# Fitting a helical minibinder to a DjlA-like domain

How can a small protein grip a surface that is both greasy and charged? Nonpolar side chains favor burial, while charged and polar groups need partners to replace the water they lose. This site, on an actinomycete co-chaperone DjlA N-terminal domain-containing protein, posed both problems, with aromatic and aliphatic residues lying among arginines and exposed loop backbone.

The target sequence: MIFYTDEESRTLRTAVYGAMLLVSHADPGPVLEERFAGLRALTHLSHDLRVVLGAARPSVPAGTDEEIEPVVLEALRSTMKTLAARSPEDAASFPRAVLAICREVAEADGVVVDAEDAMVARIEGALVI

The starting 88-residue minibinder: SKKVKKKIKEAKKELKALKKMLKKEEKKKKPDEKKIKELKKVITLVERYIQLAEYYLENGKPYDASVIINFLLMFVEDFIIRFEKDSN

Predicted complex (target, then binder):
Amino acid sequence: MIFYTDEESRTLRTAVYGAMLLVSHADPGPVLEERFAGLRALTHLSHDLRVVLGAARPSVPAGTDEEIEPVVLEALRSTMKTLAARSPEDAASFPRAVLAICREVAEADGVVVDAEDAMVARIEGALVI
Amino acid sequence: SKKVKKKIKEAKKELKALKKMLKKEEKKKKPDEKKIKELKKVITLVERYIQLAEYYLENGKPYDASVIINFLLMFVEDFIIRFEKDSN
């Protein structure tokens, strides 16, 4: 069992929940199945990370997407550093899991818009160490 | 568990708040049809996420139910803030 500090746990929740939120804003369409597909993709995260995600509500800053995005991208970068230091196995799998979740949100109805692709690409860039 | 059930109750309170927001917009002398359409869509989404969380909880997946409800509560809070800014 890997134990994360309270700050590391809050940052992880901001990173994952914030990424899902940003992708959902990029396509404001009414496709409920798309969002449920993204939630099913959470099983790609390890049990320890899913426990952290479930343990408390995320704290995502209020504001516009332009204000929220830098916070979420920095949380993604910080989470990658934390995982690299504490759980190399999770560090290896977390980028794939996050991108799978985001792509499920973006692609569930078979229609991909440029704004979603651009958002996923920025998220992918934040996951590179 | 009891923690997840408490979060589900909180989500149902937010759903009631969203329905009140819809009624307020519908009663305006000059209702904004774009706002009404958006509120109806969010209300439907919130209803279905609550049902999904209840399904996972009843099927022995409390962590999955908790993640669903955490995302839902974050999404609704974000939506309300954005919606009220557009009203001003």

All structures and outcomes here are a structural model's predictions, plausible but never verified by measurement. Each trial made substitutions in the best binder so far, the template, and was compared with it.

## Trial 1: R to Y at position 48

Let's begin with R to Y at position 48, which left predicted binding about the same. In the binder's second helix, R48 had rested against target F36. Tyrosine found no steady partner, while binder F71 picked up F36, perhaps compensating. The template stayed.

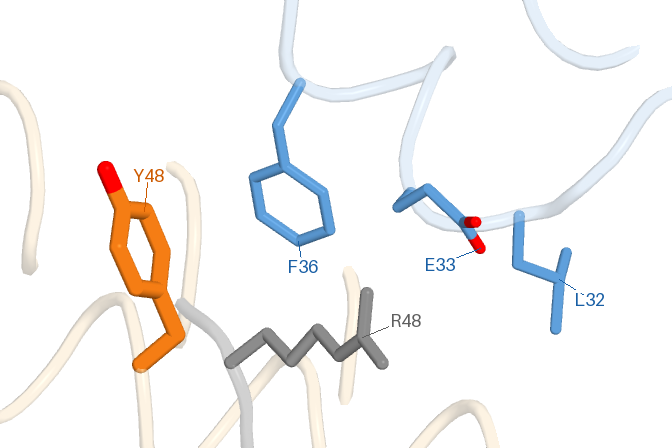
R to Y at position 48 near target L32, E33 and F36, with the old side chain gray, the new one orange and target residues blue. Only one of the repeated predictions is pictured each time, with dashes for its possible hydrogen bonds; the description keeps to bonds found in a majority of the models.

## Trial 2: N to Y at position 70 and F to E at position 75

Following N to Y at position 70 and F to E at position 75, modelled binding was essentially unaltered. Both lay in the third helix. N70 had hydrogen-bonded to target Y17 and the backbone of L53 and A56; tyrosine simply lay against G54, A56 and R57. Glutamate turned a packing contact with target R35 into a salt bridge, but binder E10 lost its bridge to target R57. Gains and losses may have cancelled, and neither substitution was kept.

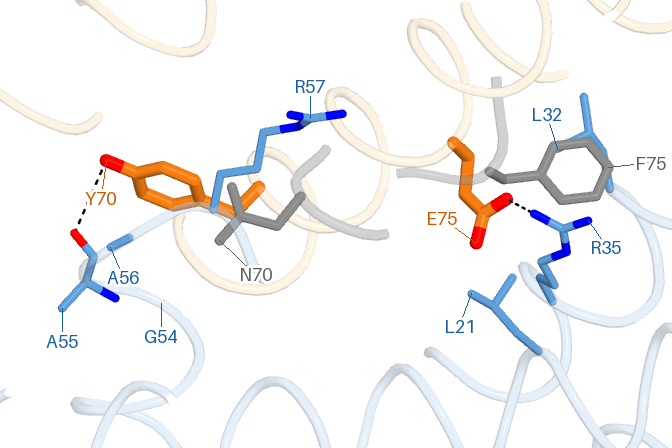
N to Y at position 70 and F to E at position 75, with target L32, R35 and G54 through R57.

## Trial 3: F to T at position 71 and D to L at position 78

Taken together, F to T at position 71 and D to L at position 78 gave a variant expected to bind about as tightly as the template. In helix three, F71 had touched target Y17 and M20, whereas the smaller threonine met L39. Leucine kept the contact with target L21 but could not reproduce aspartate's hydrogen bond to H25. The contacts did not explain why these losses were tolerated. The template stood.

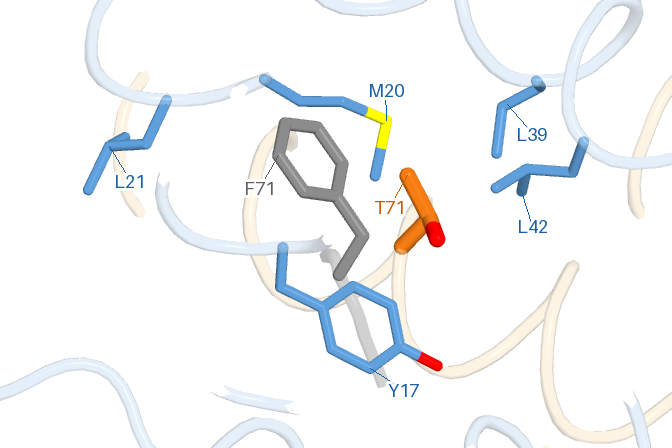
F to T at position 71, with target Y17, M20 and L39.

## Trial 4: K to Q at position 85

With K to Q at position 85, the computed interaction was preserved. Near the end of helix three, neither residue touched the target steadily, so removing the charge probably mattered little. The substitution was not retained.

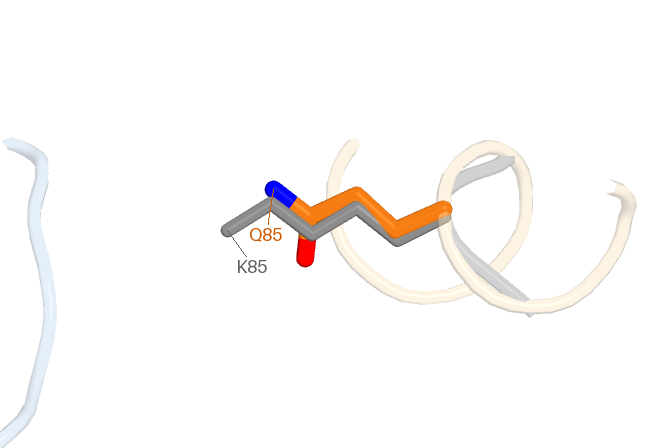
K to Q at position 85, with the old binder laid onto the new pose and no target residue close enough to draw.

## Trial 5: M to I at position 74

For M to I at position 74, the prediction was binding on par with the template. From helix three, methionine had reached target Y17, L21, P58 and V60. The shorter, branched isoleucine kept only Y17 and P58, which apparently sufficed in this pose. Methionine stayed.

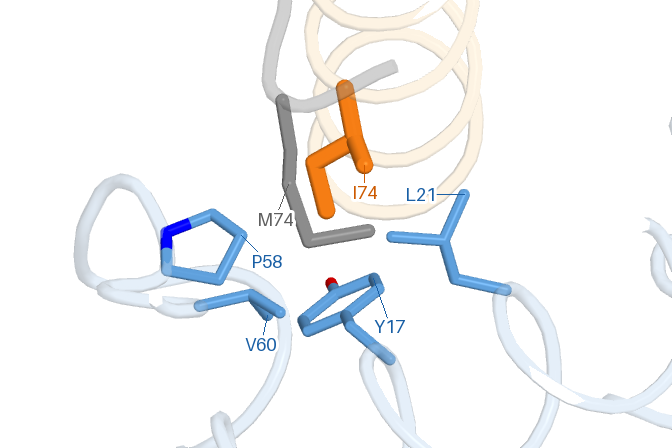
M to I at position 74, with target Y17, L21, P58 and V60.

## Trial 6: E to F at position 77

Let's talk about E to F at position 77, which made no real difference to predicted binding. This third-helix glutamate had only grazed target R57, and the ring found no lasting partner. Elsewhere, binder F71 gained target F36 while binder N70 lost its hydrogen bond to target Y17. The template was unchanged.

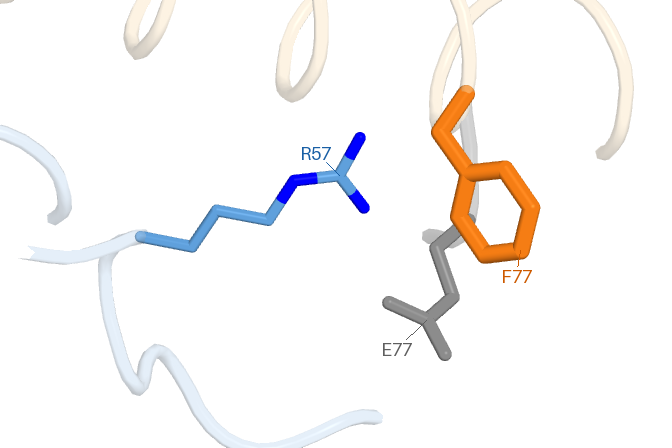
E to F at position 77, beside target R57.

## Trial 7: N to Q at position 70

Following N to Q at position 70, modelled binding was enhanced. Glutamine, longer by a methylene, gave up asparagine's hydrogen bonds and lay along the target loop at A56, R57 and P58. The pose shifted, bringing binder E38 against target L32, binder V46 against target F36, and binder K41 into a salt bridge with target E33. The benefit plausibly came from this reseating of helix two more than from any local bond. This variant became the template.

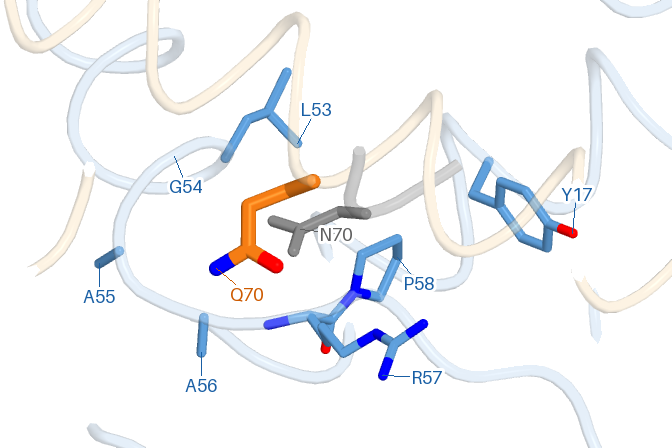
N to Q at position 70, with target Y17 and L53 through P58.

## Trial 8: R to G at position 48 and I to V at position 68

The variant combining R to G at position 48 and I to V at position 68 was predicted to bind less tightly than the template. It could not be placed on the target with confidence. Binder R48 had no steady contact by then, but glycine can destabilize a helix; valine shortened a third-helix side chain that had touched target L39. Either could have been responsible, and both were dropped.

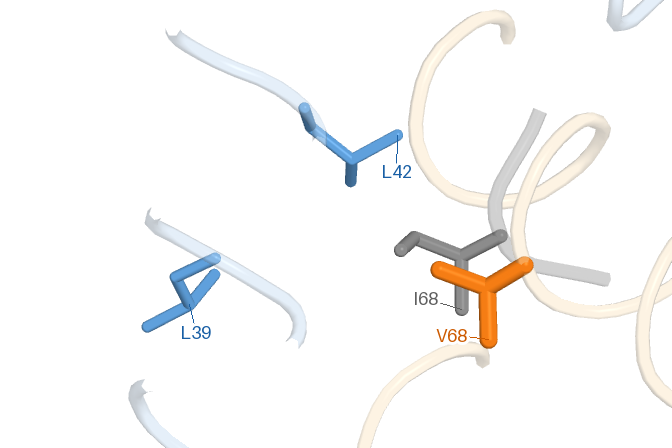
I to V at position 68, with target L39 and L42.

## Trial 9: L to K at position 45 and F to L at position 75

With L to K at position 45 and F to L at position 75, the computed interaction was greatly strengthened. In helix two, L45 had touched target E33 and F36, whereas lysine merely brushed E33. At position 75, leucine kept target Y17, F36 and L39 but released M20 and R35. A less bulky side chain may have let the helices settle, although the thinner contacts did not themselves explain the gain or say which substitution produced it. Both entered the template.

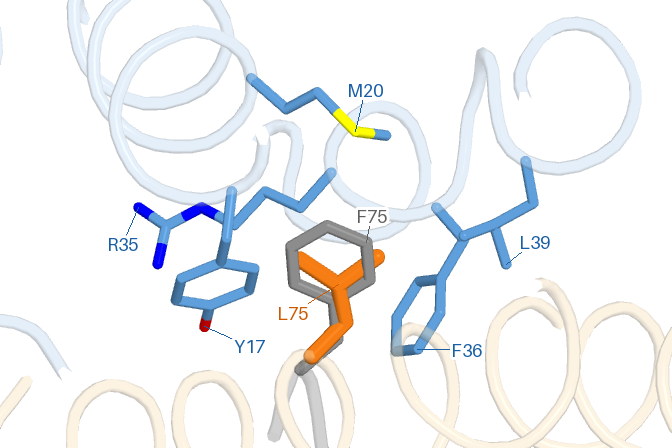
F to L at position 75, with target Y17, M20, R35, F36 and L39.

## Trial 10: Y to Q at position 56 and M to F at position 74

For Y to Q at position 56 and M to F at position 74, the prediction was much looser binding. Glutamine lost tyrosine's contact from helix two to target T43. Phenylalanine reached target L21 and V60, but lost R57 and the hydrogen bond from the binder backbone to target Y17. Binder V46, L52 and D64 also lost contacts. The rigid ring may have displaced the helix, though the pair could not be separated. Neither was kept.

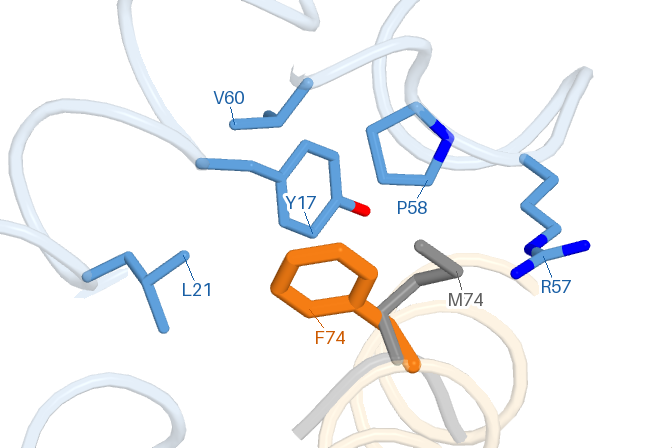
M to F at position 74, with target Y17, L21, R57, P58 and V60.

## Trial 11: F to M at position 71

Now consider F to M at position 71, which badly hurt predicted binding. By this stage, F71 sat in a pocket formed by target V16, Y17, M20, L42, L53 and P58. With methionine, no reliable pose emerged, suggesting that a flexible chain could not replace the broad, flat ring. Threonine had been tolerated in trial 3, but with another substitution and before the pose shifted. Phenylalanine stayed.

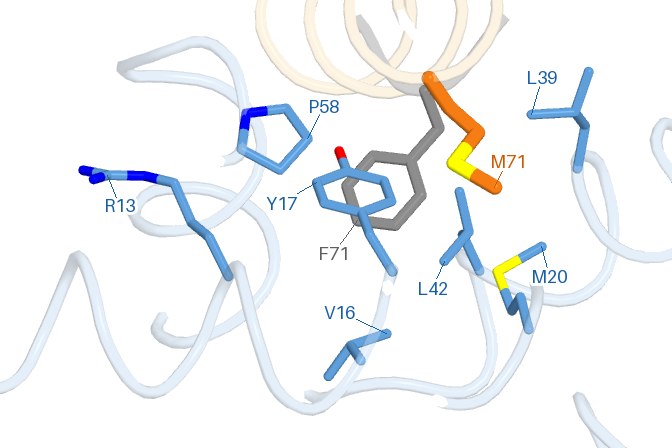
F to M at position 71, with target V16, Y17, M20, L42 and P58.

## Trial 12: K to R at position 41 and F to Y at position 71

Following K to R at position 41 and F to Y at position 71, modelled binding was sharply reduced. In helix two, arginine made a salt bridge with target E33, which lysine had only been touching. Tyrosine kept target Y17, M20 and L42 and gained L39, but lost V16, L53 and P58. Its hydroxyl probably suited the nonpolar pocket poorly, although this trial did not isolate it. The template held.

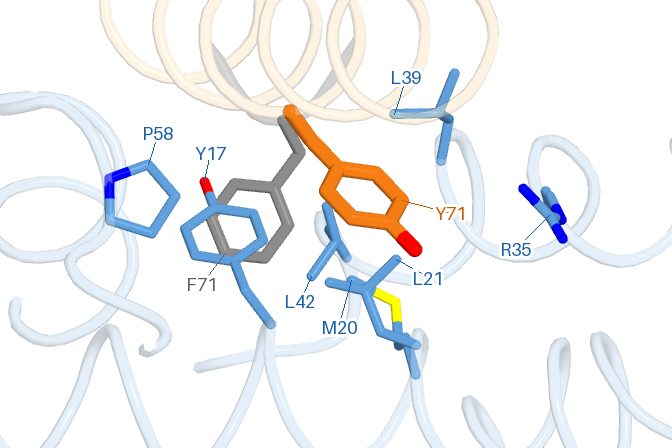
F to Y at position 71, with target Y17, M20, L39, L42 and P58.

## Trial 13: D to S at position 64 and F to W at position 79

Together, D to S at position 64 and F to W at position 79 gave a variant expected to bind more tightly than the template. Early in helix three, serine kept target T43 and replaced a salt bridge to R50 with a hydrogen bond. Farther along, tryptophan touched target L32, as phenylalanine had. A neutral hydroxyl costs less to desolvate and an indole offers more surface, so either might have helped. Both were carried forward.

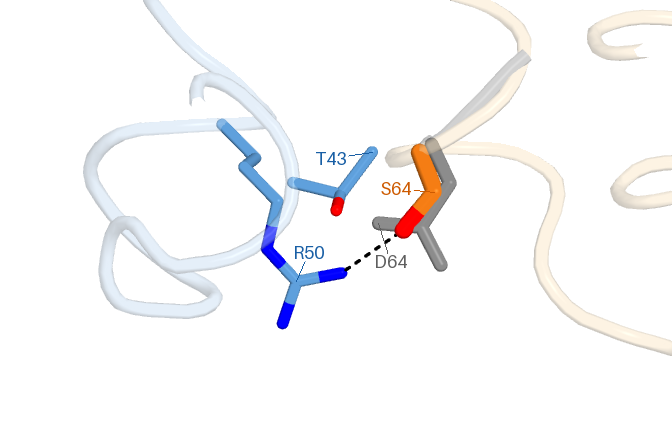
D to S at position 64, with target T43 and R50.

## Trial 14: E to H at position 38

With E to H at position 38, the computed interaction was strengthened. In helix two, glutamate had leaned on target L32; histidine lay against E33 and hydrogen-bonded to it. Binder V42 also reached target E33, while binder V46 lost target F36. Removing a negative charge beside an acidic loop residue offered a reasonable explanation. Histidine joined the template.

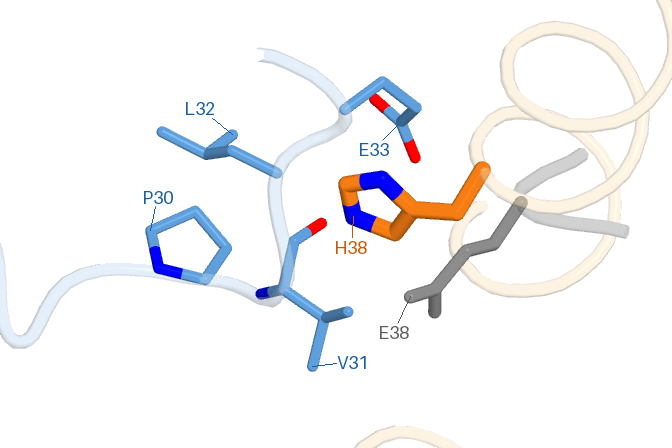
E to H at position 38, with target P30 through E33.

## Trial 15: V to P at position 46 and M to I at position 74

For V to P at position 46 and M to I at position 74, the prediction was far weaker binding. Proline touched target F36, which valine had left, but neighboring binder V42 lost target E33 and F36, and binder H38 lost its hydrogen bond. Isoleucine kept target Y17, R57 and P58 without the backbone hydrogen bond to Y17. Proline distorting helix two was the likelier cause, since isoleucine had been tolerated, albeit in the earlier pose. Both were discarded.

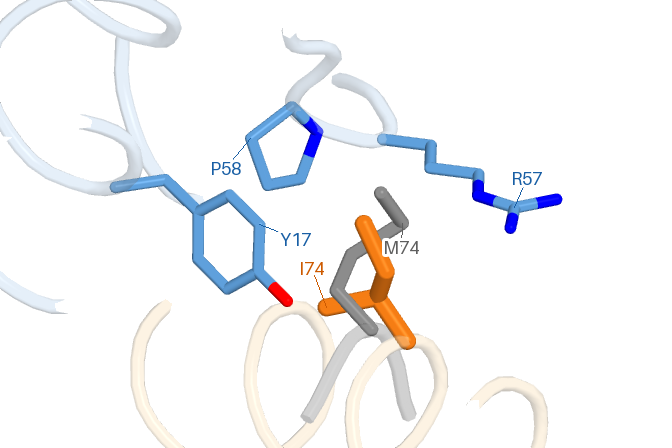
M to I at position 74, with target Y17, R57 and P58.

## Trial 16: M to Y at position 74

Let's turn to M to Y at position 74, which greatly weakened predicted binding. Tyrosine touched target L21 and P58 but abandoned Y17 and R57, and binder D78 lost target L21 and its hydrogen bond to H25. Here the ring was tested alone. Together with trial 10, this suggested that the space suited an aliphatic chain better than an aromatic one. Methionine remained.

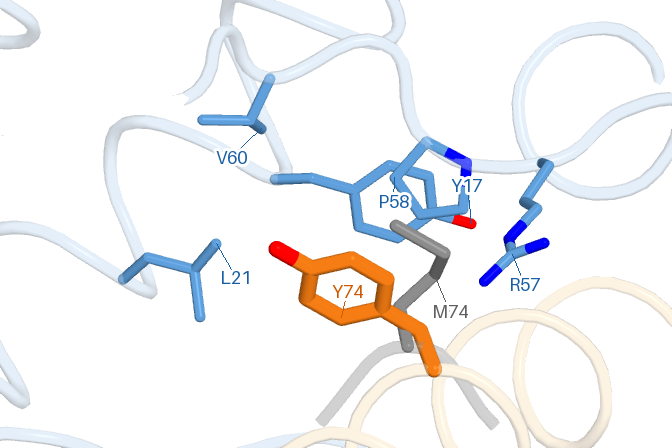
M to Y at position 74, with target Y17, L21, R57, P58 and V60.

## Trial 17: L to I at position 75

Following L to I at position 75, modelled binding was enhanced. Isoleucine kept target R35, F36 and L39 and exchanged Y17 for E33. Binder E10 regained its salt bridge with target R57, although binder K7 came near that same positive charge and binder H38 traded its hydrogen bond to target E33 for contact with V31. Since size was unchanged, the branching probably improved the fit. This became the template.

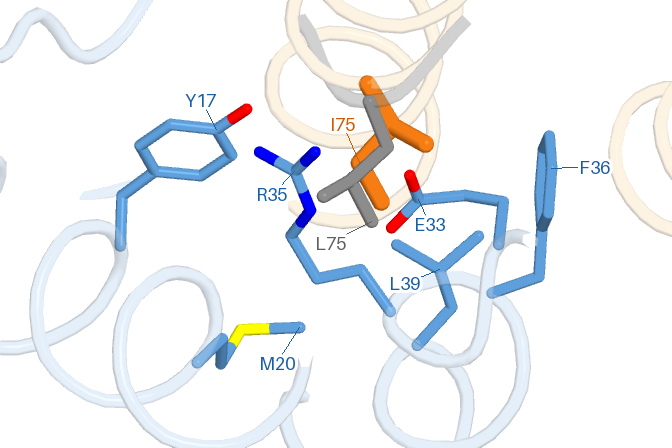
L to I at position 75, with target Y17, E33, R35, F36 and L39.

## Trial 18: Y to A at position 63

Taken alone, Y to A at position 63 gave a variant expected to bind about as tightly as the template. At the start of helix three, tyrosine had covered target H47, R50 and V51, which alanine scarcely reached. Binder K7 and S66 gained hydrogen bonds to the backbone of target G54, possibly offsetting the loss. Tyrosine was retained.

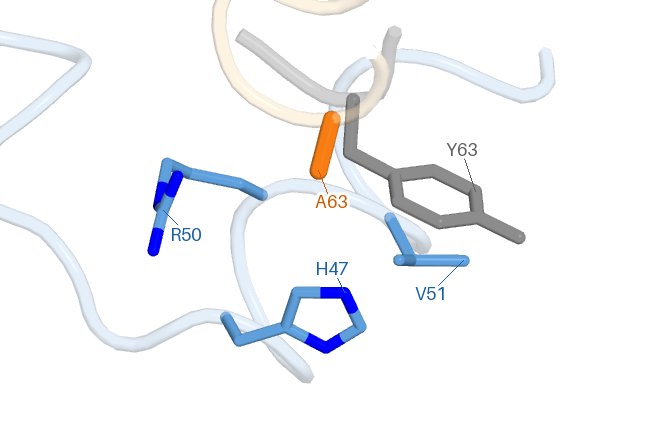
Y to A at position 63, with target H47, R50 and V51.

## What this target wants from a binder

The best design came from trial 17. It carried H38, K45, S64, Q70, I75 and W79, had a confidently modelled interface, and was predicted to bind far better than the starting design.

Its sequence: SKKVKKKIKEAKKELKALKKMLKKEEKKKKPDEKKIKHLKKVITKVERYIQLAEYYLENGKPYSASVIIQFLLMIVEDWIIRFEKDSN

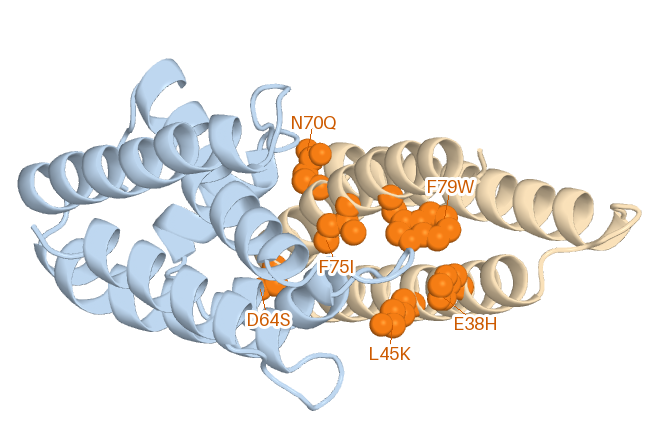
The final complex, with the target pale blue, the binder pale orange and side chains that differ from the start as orange spheres.

The predictions favored a nonpolar core on the binder's third helix: phenylalanine at 71 in the pocket around target Y17, M20 and L53, methionine at 74 against target Y17 and P58, and a branched aliphatic residue at 75, preferably isoleucine, against target F36 and L39. Binder V42, V46 and Y49 also gathered around target F36 from helix two.

Around that core, they favored glutamine at 70 along the target's G54 to R57 stretch and histidine at 38 beside its P30 to E33 loop. K45 gained support only alongside a change at 75, and S64 and W79 only as a pair. In the final model, binder E10 and E77 paired with target R57, and binder D78 with target R35. Larger or different side chains offered no clear advantage at position 85, and the ring at 63 appeared dispensable.

The predictions argued against aromatic rings at 74 and against replacing F71 once it filled its pocket. Less certainly, they disfavored proline or glycine within helix two. Overall, they favored a well-shaped nonpolar fit with polar partners at its rim.